Designing a nanobody against a bacterial orotate phosphoribosyltransferase

How does a binder grip a largely helical surface where charged side chains crowd around a few nonpolar ones? Each charge it covers gives up water and needs a partner in return, and the shapes must still fit. Here the target is a bacterial orotate phosphoribosyltransferase and the binder is a 120-residue nanobody.

Target sequence: MQNERQKLFELLFERSFLYRPEGFRLASGKISPYYLDCKKTTLCAEALPLIGKLMWQEVKNFTPEAVGGLTLGADPLVSAVCFQAGLEGTPLEGFIVRKEAKGHGTQNFIEGAVKKGMKAVILEDVVTTGGSSLKAVSRARDAGLEVLAVVALVDREEGGLEAIKAQGLSLISLFTINEFLDRLNG

Starting nanobody: QVQLQESGGGLVQPGGSLRLSCAASGLTRDVLFMSWYRQAPGKERELVATTDANSGGTQYADSVKGRFTISRDNAKNTVSLQMNSLKPEDTAVYYCNLIEDGADDVDRYWGQGTQVTVSS

This is the structural model for those sequences.
């Protein structure tokens, strides 16, 4: 676990983390000296088994019946965690939260075979202000799921923890932005 | 353009009650959450209560549990906060907050605030 965590961190640092002294313009209009695109790692064959193992170890502590999250960041995570649970013989349903409903009359934001009353954990690649997490939580609850927690690869520490806690949920992250900033200096 | 209008604030004695209301207008997408926050002088804004617009689930700050009740009134996009057994530490500006679904993220809106003062 320690070696696998460090290996995943280095992959994220090399493939997903960018630093520029002049900065990146964020959607908020603010300038940040770093940028983090986890999809460059979560869609990588070398990283995916590590993601599945490490995220499943955190997720399993909540004894969920389902895992899911907002498309597209969550999609590879859901598959990797479900794959790992499958290797261990643990039942688990995966689901994906759509950005828009897929129909009319009986609107549905959920892809997958989850059922009302299932206990679920929400997966995220990056938590910033918590917006995507809140969206996934709301849609999962609307579908009748009991959301237990949010588990993320990286927390950027930009208010997401507070936003998620406001909904009575824990946020567990494998990494924080400070680890990447420390690595940059070391 | 989404607008939030709070009402119901005022001066009340300790042990008294107030009911805050917040009406939302200009919504173009689904409401995900409606919440009340408060900010006392010299302190950071803190969550008081929130409700999930679809499931109806509620969460409360520990300091207000059992005394305050968040609810959606008869109007779909109106949220109320019933505040009972008020204490001097409940003195603050109370803000309505609404989280609307967005394309990739959410949109957050704040009201202008309503003053609640608990003093003998």
């Amino acid at each position: 676990m320690q070696n696998e965590r460090q290996k995943l961190f280095e992959l994220l640092f090399e493939r997903s983390f960018l630093y520029r002294p002049e900065g990146f313009r964020l959607a908020s209009g603010k300038i940040s000296p770093y940028y983090l695109d986890c999809k460059k790692t979560t869609l990588c064959a070398e990283a995916l088994p590590l993601i599945g193992k490490l995220m499943w170890q955190e997720v399993k502590n909540f004894t969920p019946e389902a895992v899911g999250g907002l498309t597209l960041g969550a999609d590879p995570l859901v598959s990797a965690v479900c794959f790992q649970a499958g290797l261990e013989g643990t039942p688990l349903e995966g689901f994906i939260v759509r950005k828009e409903a897929k129909g009319h009359g009986t609107q549905n934001f959920i892809e997958g075979a989850v059922k009302k009353g299932m206990k679920a954990v929400i997966l995220e690649d990056v938590v910033t202000t918590g917006g995507s997490s809140l969206k996934a939580v709301s849609r999962a609850r609307d579908a009748g799921l009991e959301v237990l927690a949010v588990v993320a690869l990286v927390d950027r520490e930009e208010g997401g923890l507070e936003a998620i806690k406001a909904q009575g949920l824990s946020l567990i992250s494998l990494f924080t932005i400070n680890e990447f900033l420390d690595r940059l200096n070391g | 353009q989404v607008q939030l209008q709070e009402s119901g604030g005022g001066l009340v004695q300790p042990g008294g009650s107030l009911r805050l209301s917040c009406a939302a207008s200009g919504l173009t997408r689904d409401v995900l959450f409606m919440s009340w926050y408060r900010q006392a002088p010299g302190k950071e804004r803190e969550l008081v209560a929130t409700t999930d617009a679809n499931s109806g689930g509620t969460q409360y700050a520990d300091s207000v549990k059992g005394r305050f009740t968040i609810s959606r009134d008869n109007a779909k996009n109106t949220v109320s906060l019933q505040m009972n057994s008020l204490k001097p530490e409940d003195t603050a500006v109370y803000y309505c907050n609404l989280i609307e679904d967005g394309a990739d993220d959410v949109d957050r809106y704040w009201g202008q605030g309503t003053q609640v003062t608990v003093s003998s």

All structures and effects on binding come from computation, not experiment. Residues are numbered sequentially along each chain, without an antibody numbering scheme. Every mutation is in the nanobody, and each candidate is compared with the parent sequence, the best design up to that point.

Does Asp30Thr make the nanobody less effective at binding? Yes, it is predicted to be far less effective. Asp30, in the CDR1 loop, rests against the target's Arg139 and forms a salt bridge with it. The candidate cannot be placed reliably on the target, plausibly because neutral threonine cannot supply that charge pairing.

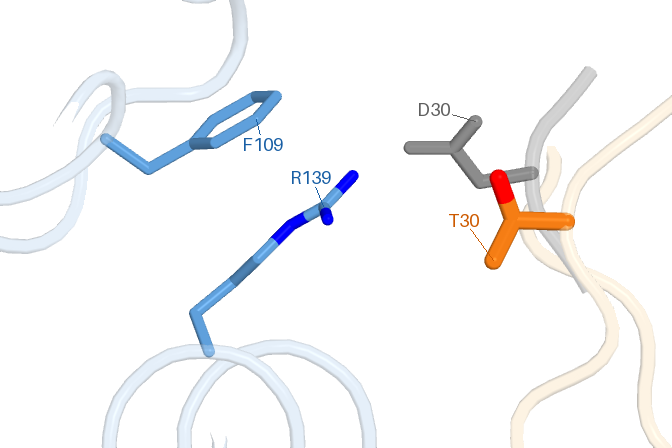
Asp30Thr near the target's Phe109 and Arg139, with the old side chain gray, the new one orange and target residues blue. In every panel, a dashed line is a polar contact in that particular model; the text goes by what most predictions agree on, which may be fewer bonds.

Does Ile99Met, in CDR3, favour binding or disfavour it? The prediction strongly disfavours it. Isoleucine only grazes the target's Leu134, whereas the longer methionine settles against it, and the binder's Asn54 gains a hydrogen bond to the target's Ser138. These added contacts do not explain the loss.

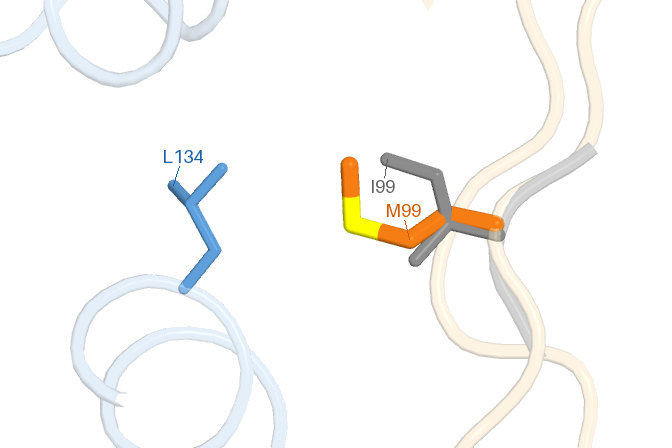
Ile99Met beside the target's Leu134.

Is the candidate with Gly102Ala and Asp104Pro an improvement over the parent sequence? No, it is a predicted step backward. Position 102 keeps its backbone hydrogen bond to the target's Lys135, and a second such bond shifts from the binder's Ala103 to Asp105. Proline, however, gives up Asp104's salt bridge to the target's Lys99. That may be the cost, though neither CDR3 mutation is tried alone.

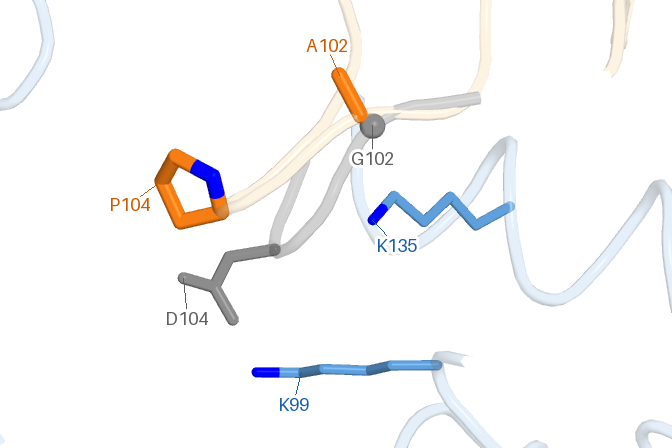
Gly102Ala and Asp104Pro with the target's Lys99 and Lys135.

Is binding preserved with Arg108Gly? No, computed binding is greatly reduced. Arg108, in CDR3, donates a hydrogen bond to the backbone of the target's Thr129. Glycine removes the whole side chain and may loosen the loop, and no dependable binding arrangement emerges.

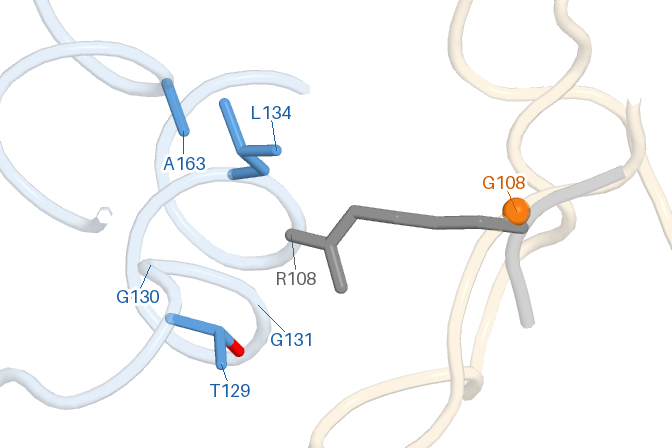
Arg108Gly, overlaid on the earlier pose, near the target's Thr129, Gly131 and Leu134.

Do Phe33Ser and Asp52Ser together make the nanobody less effective? Yes, far less, by prediction. Phe33 in CDR1 covers the target's Leu134, Ser138 and Gln167, while Asp52 in CDR2 forms a salt bridge with its Arg141. Two small serines offer neither a ring nor a charge. The complex becomes uncertain, and the two effects cannot be separated.

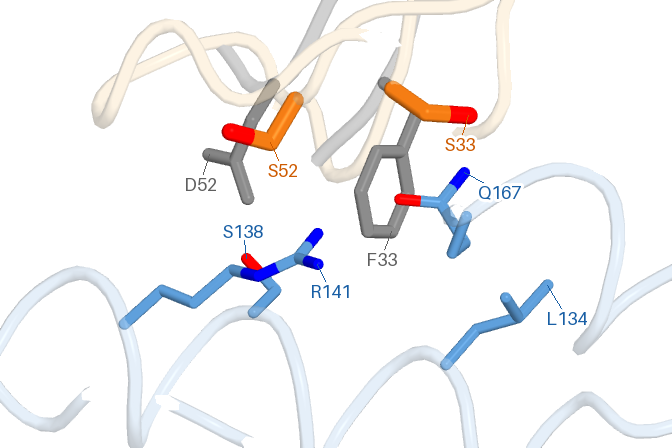
Phe33Ser and Asp52Ser with the target's Leu134, Ser138, Arg141 and Gln167.

Does Gly56Asp, in CDR2, help binding or hinder it? It is predicted to help. Neither residue makes a lasting contact with the target. Elsewhere, the binder's Asn54 leaves the target's Asp142, and a backbone bond to the target's Lys135 passes from Ala103 to Asp105. The contacts offer no clear reason, though replacing glycine may steady the loop. This candidate becomes the parent sequence.

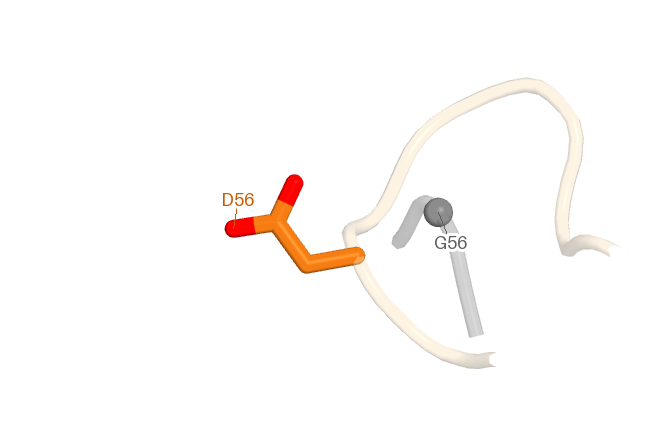
Gly56Asp, with no target residue close enough to be drawn.

Do Ala53Arg and Ala103Pro improve on that parent sequence? Yes, they bring a predicted improvement. In CDR2, where alanine had no stable contact, Arg53 forms a salt bridge with the target's Asp142, despite lying near its positive Arg139. Pro103 in CDR3 only brushes the target. The binder's Asn54 also gains a hydrogen bond to Asp142, and its Asp104 pairs with the target's Lys99. The mutations share the credit, and both are carried forward.

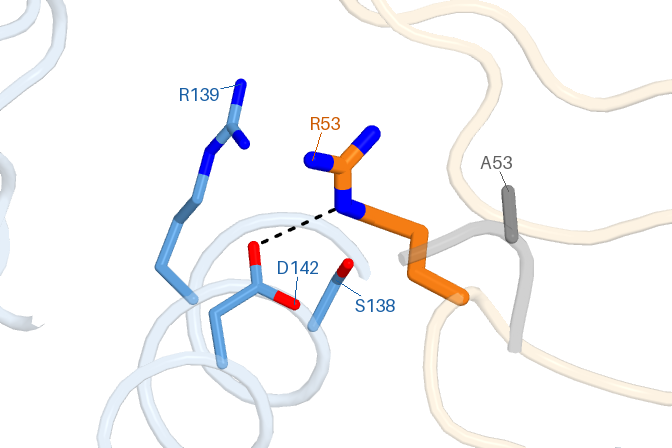
Ala53Arg with the target's Ser138, Arg139 and Asp142.

Does binding survive Asp30Tyr? No, it is expected to fall sharply. An aromatic ring can stack against arginine, but it cannot reproduce aspartate's salt bridge to the target's Arg139. As with threonine, the candidate finds no convincing placement, which points to a need for negative charge.

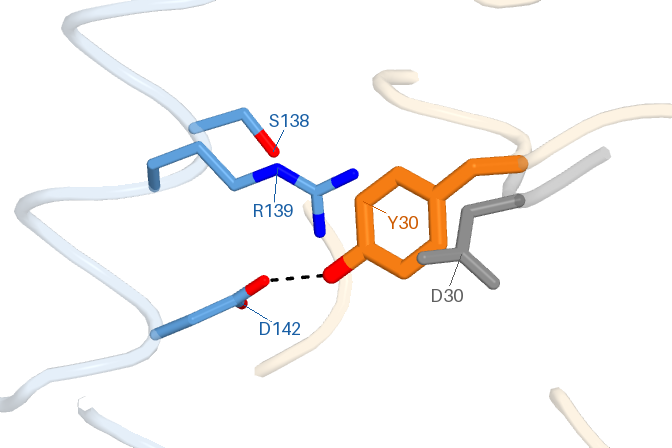
Asp30Tyr near the target's Ser138, Arg139 and Asp142.

Does Arg29Pro, in CDR1, weaken binding? Yes, severely in the model. Arg29 forms a salt bridge with the target's Glu100, while proline makes no sustained contact. The neighbouring Asp30 also stops resting against the target's Arg139. Proline may therefore both remove a charge pair and distort the loop, outweighing small gains elsewhere.

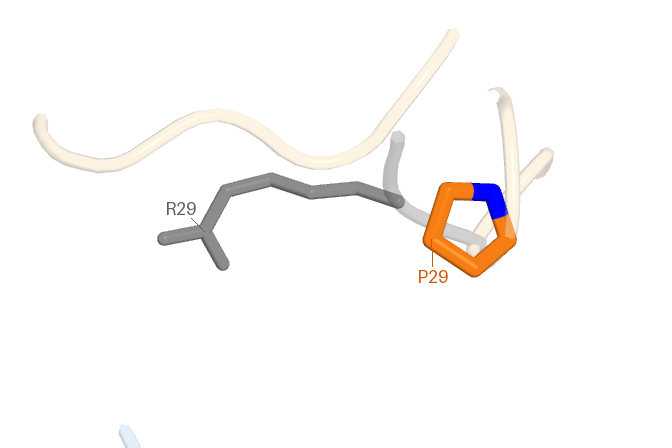
Arg29Pro, with the old binder overlaid on the new pose and no target residue close enough to be drawn.

Do Phe33His and Gln59Ile favour binding or disfavour it? They are computed to disfavour it heavily, leaving no reliable complex. Histidine puts a smaller, more polar ring where phenylalanine meets the target's Leu134. In CDR2, isoleucine replaces a polar side chain lying against the target's Gln167 and Gly168. Either change could be responsible.

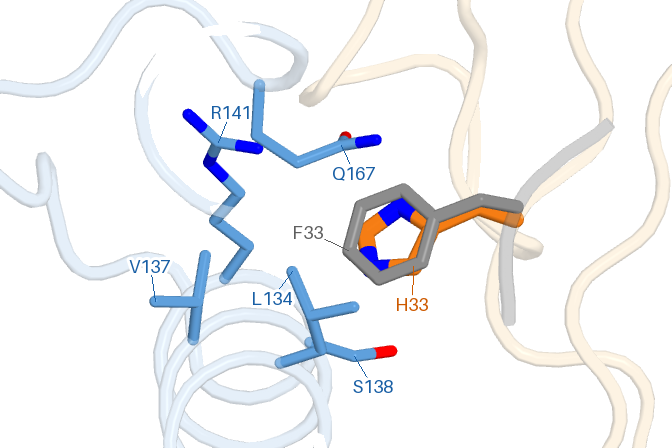
Phe33His among the target's Leu134, Val137, Ser138, Arg141 and Gln167.

Is Arg108Phe an improvement over the parent sequence? No, it is predicted to be on par. The hydrogen bond to the target's Thr129 goes, but the ring lies against its Gly131, and the binder's Asp105 gains contacts with the target's Gly131 and Ser132. Set beside the glycine result, this suggests that bulk matters more here than charge. The parent sequence keeps Arg108.

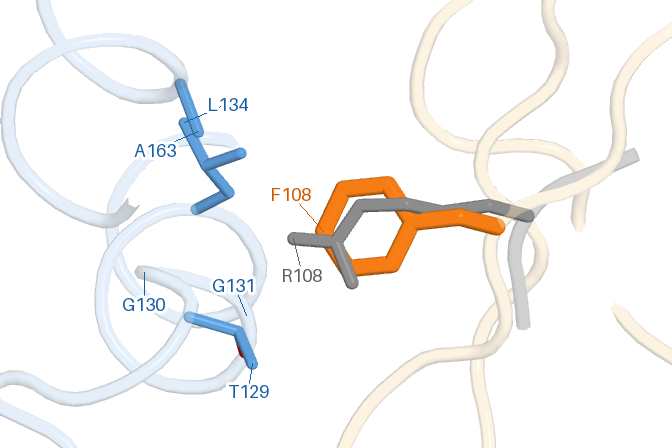
Arg108Phe near the target's Thr129, Gly131 and Leu134.

Is binding preserved with Gly57Asp and Ile99Val? No, the calculation shows a large reduction. Asp57 in CDR2 turns glycine's glancing contact with the target's Arg141 into a salt bridge, while the shorter Val99 loses touch with the target's Leu134. The cause is unresolved, but a new salt bridge evidently guarantees nothing.

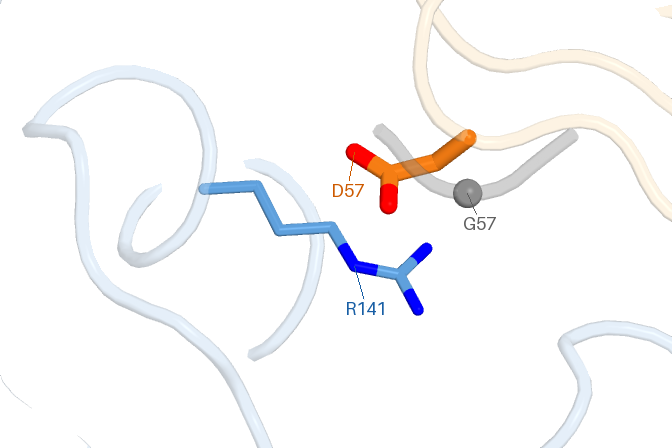
Gly57Asp beside the target's Arg141.

Do Leu32Arg and Gly102Ser make the nanobody less effective? Yes, much less in the prediction, with no trustworthy placement. Leu32 in CDR1 nestles against the target's Lys135 and Ser138, so arginine would bring like charges together. Serine adds a side chain where Gly102's backbone bonds to that same lysine. Repulsion and crowding are both possible.

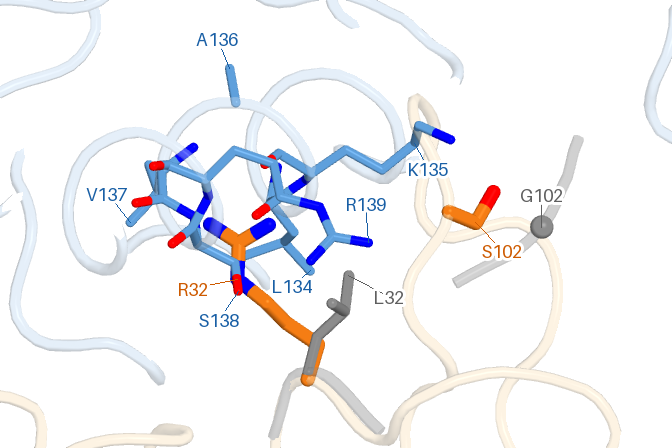
Leu32Arg and Gly102Ser, overlaid on the earlier pose, near the target's Lys135, Ser138 and Arg139.

Do Arg29Asn and Leu32Thr help binding or hinder it? They are expected to hinder it greatly, and the binding arrangement is again uncertain. Asparagine cannot form Arg29's salt bridge to the target's Glu100. Threonine offers less nonpolar surface than leucine to the target's Lys135 and Ser138. Both losses may contribute.

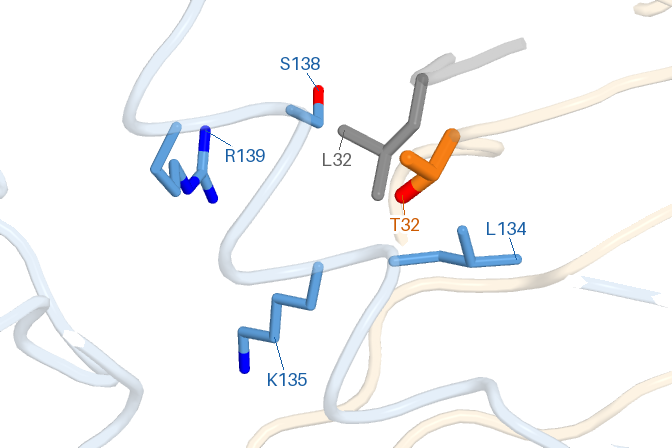
Leu32Thr near the target's Leu134, Lys135, Ser138 and Arg139.

Does Asp56Leu improve on the parent sequence? No, the two are about level in predicted binding. Aspartate only skims the target's Arg141, whereas leucine lies against it. That such different side chains fare alike suggests the earlier gain at this position did not depend on charge. Asp56 stays.

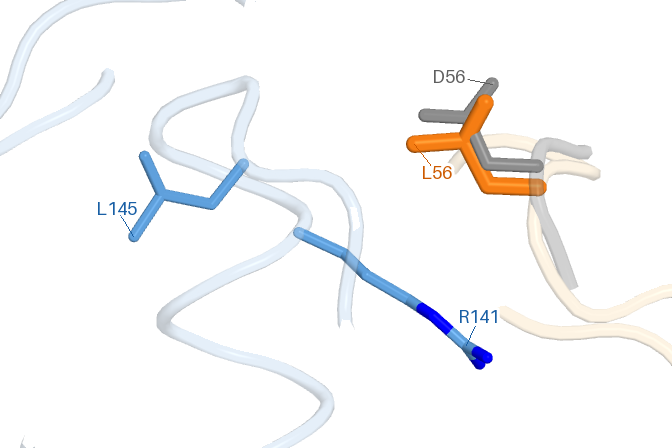
Asp56Leu near the target's Arg141 and Leu145.

Is binding maintained with Asp30Leu and Asp56Gly? No, modelled binding drops steeply. Leu30 makes only slight contact with the target's Arg139, with no salt bridge, and the binder's Arg29 loses its pairing with the target's Glu100. Gly56 also undoes an earlier gain, so the loss cannot be assigned to position 30 alone.

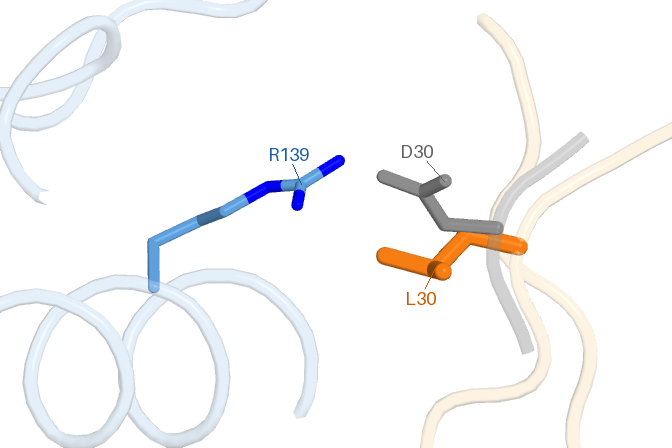
Asp30Leu beside the target's Arg139.

Does Arg53Glu make the nanobody less effective? Yes, it is predicted to be far less effective. Arginine's salt bridge to the target's Asp142 gives way to two negative groups close together. Their repulsion is a likely cause, even with the target's positive Arg139 nearby.

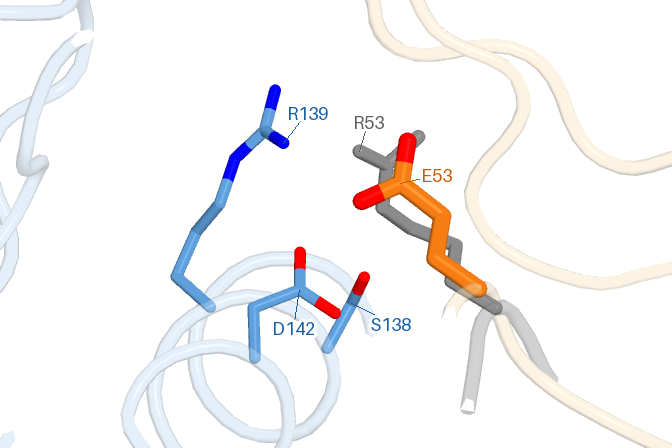
Arg53Glu with the target's Ser138, Arg139 and Asp142.

Does Asp52Thr favour binding or disfavour it? The prediction favours it. Threonine gives up the salt bridge to the target's Arg141, but fits against its Ser138 and Arg141 and hydrogen-bonds to its Asp142. The binder's Leu32, Phe33 and Tyr37 gain contacts with the target's Ser138, Val137 and Ala166 respectively, although Arg29's salt bridge and some packing are lost. A neutral, branched side chain may allow a closer fit beside Asp142. The mutation is kept.

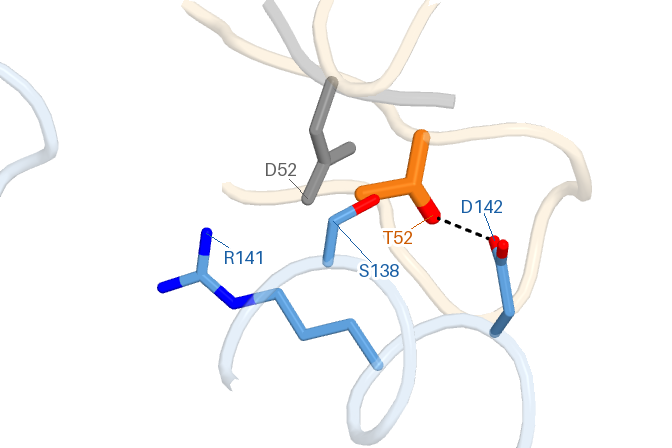
Asp52Thr with the target's Ser138, Arg141 and Asp142.

This last candidate is the best overall, carrying Asp52Thr, Ala53Arg, Gly56Asp and Ala103Pro. Its interface is modelled with confidence, and its predicted binding is far better than the starting nanobody's.

Final nanobody: QVQLQESGGGLVQPGGSLRLSCAASGLTRDVLFMSWYRQAPGKERELVATTTRNSDGTQYADSVKGRFTISRDNAKNTVSLQMNSLKPEDTAVYYCNLIEDGPDDVDRYWGQGTQVTVSS

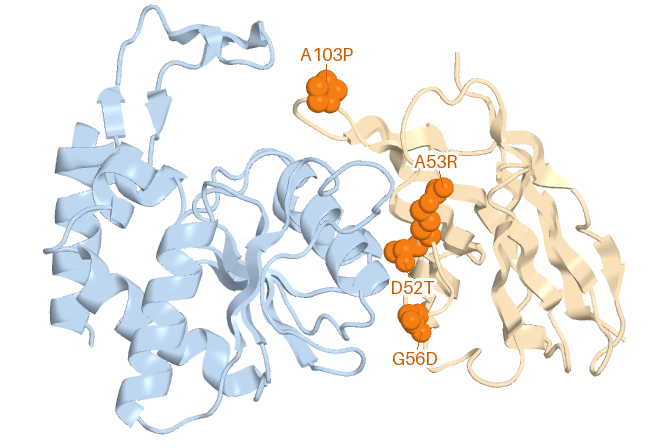
The final complex, with the target pale blue, the binder pale orange and side chains that differ from the start as orange spheres.

What does this target want from a binder? The predictions favour acidic residues facing its Lys135 and Arg139: Asp30 pairs with the arginine and Asp101 with both, although position 101 is never varied. The binder's Leu32 and Phe33 supply nonpolar cover along the target helix from Leu134 to Ser138, though the evidence for them comes only from paired mutations. The Gly102 backbone and Val106 hold the target's Lys135, while Tyr37 and Thr50 hydrogen-bond to its Gln167.

Around the target's Asp142, the predictions favour hydrogen-bonding partners, with threonine at binder position 52 and arginine at 53, although Arg53 bonds through its backbone in the final model. Position 56 accepts aspartate or leucine, and position 108 a large side chain. They argue against removing the charge at 30, placing an acid at 53, proline at 29 or glycine at 108, and replacing Ile99 simply to gain contact.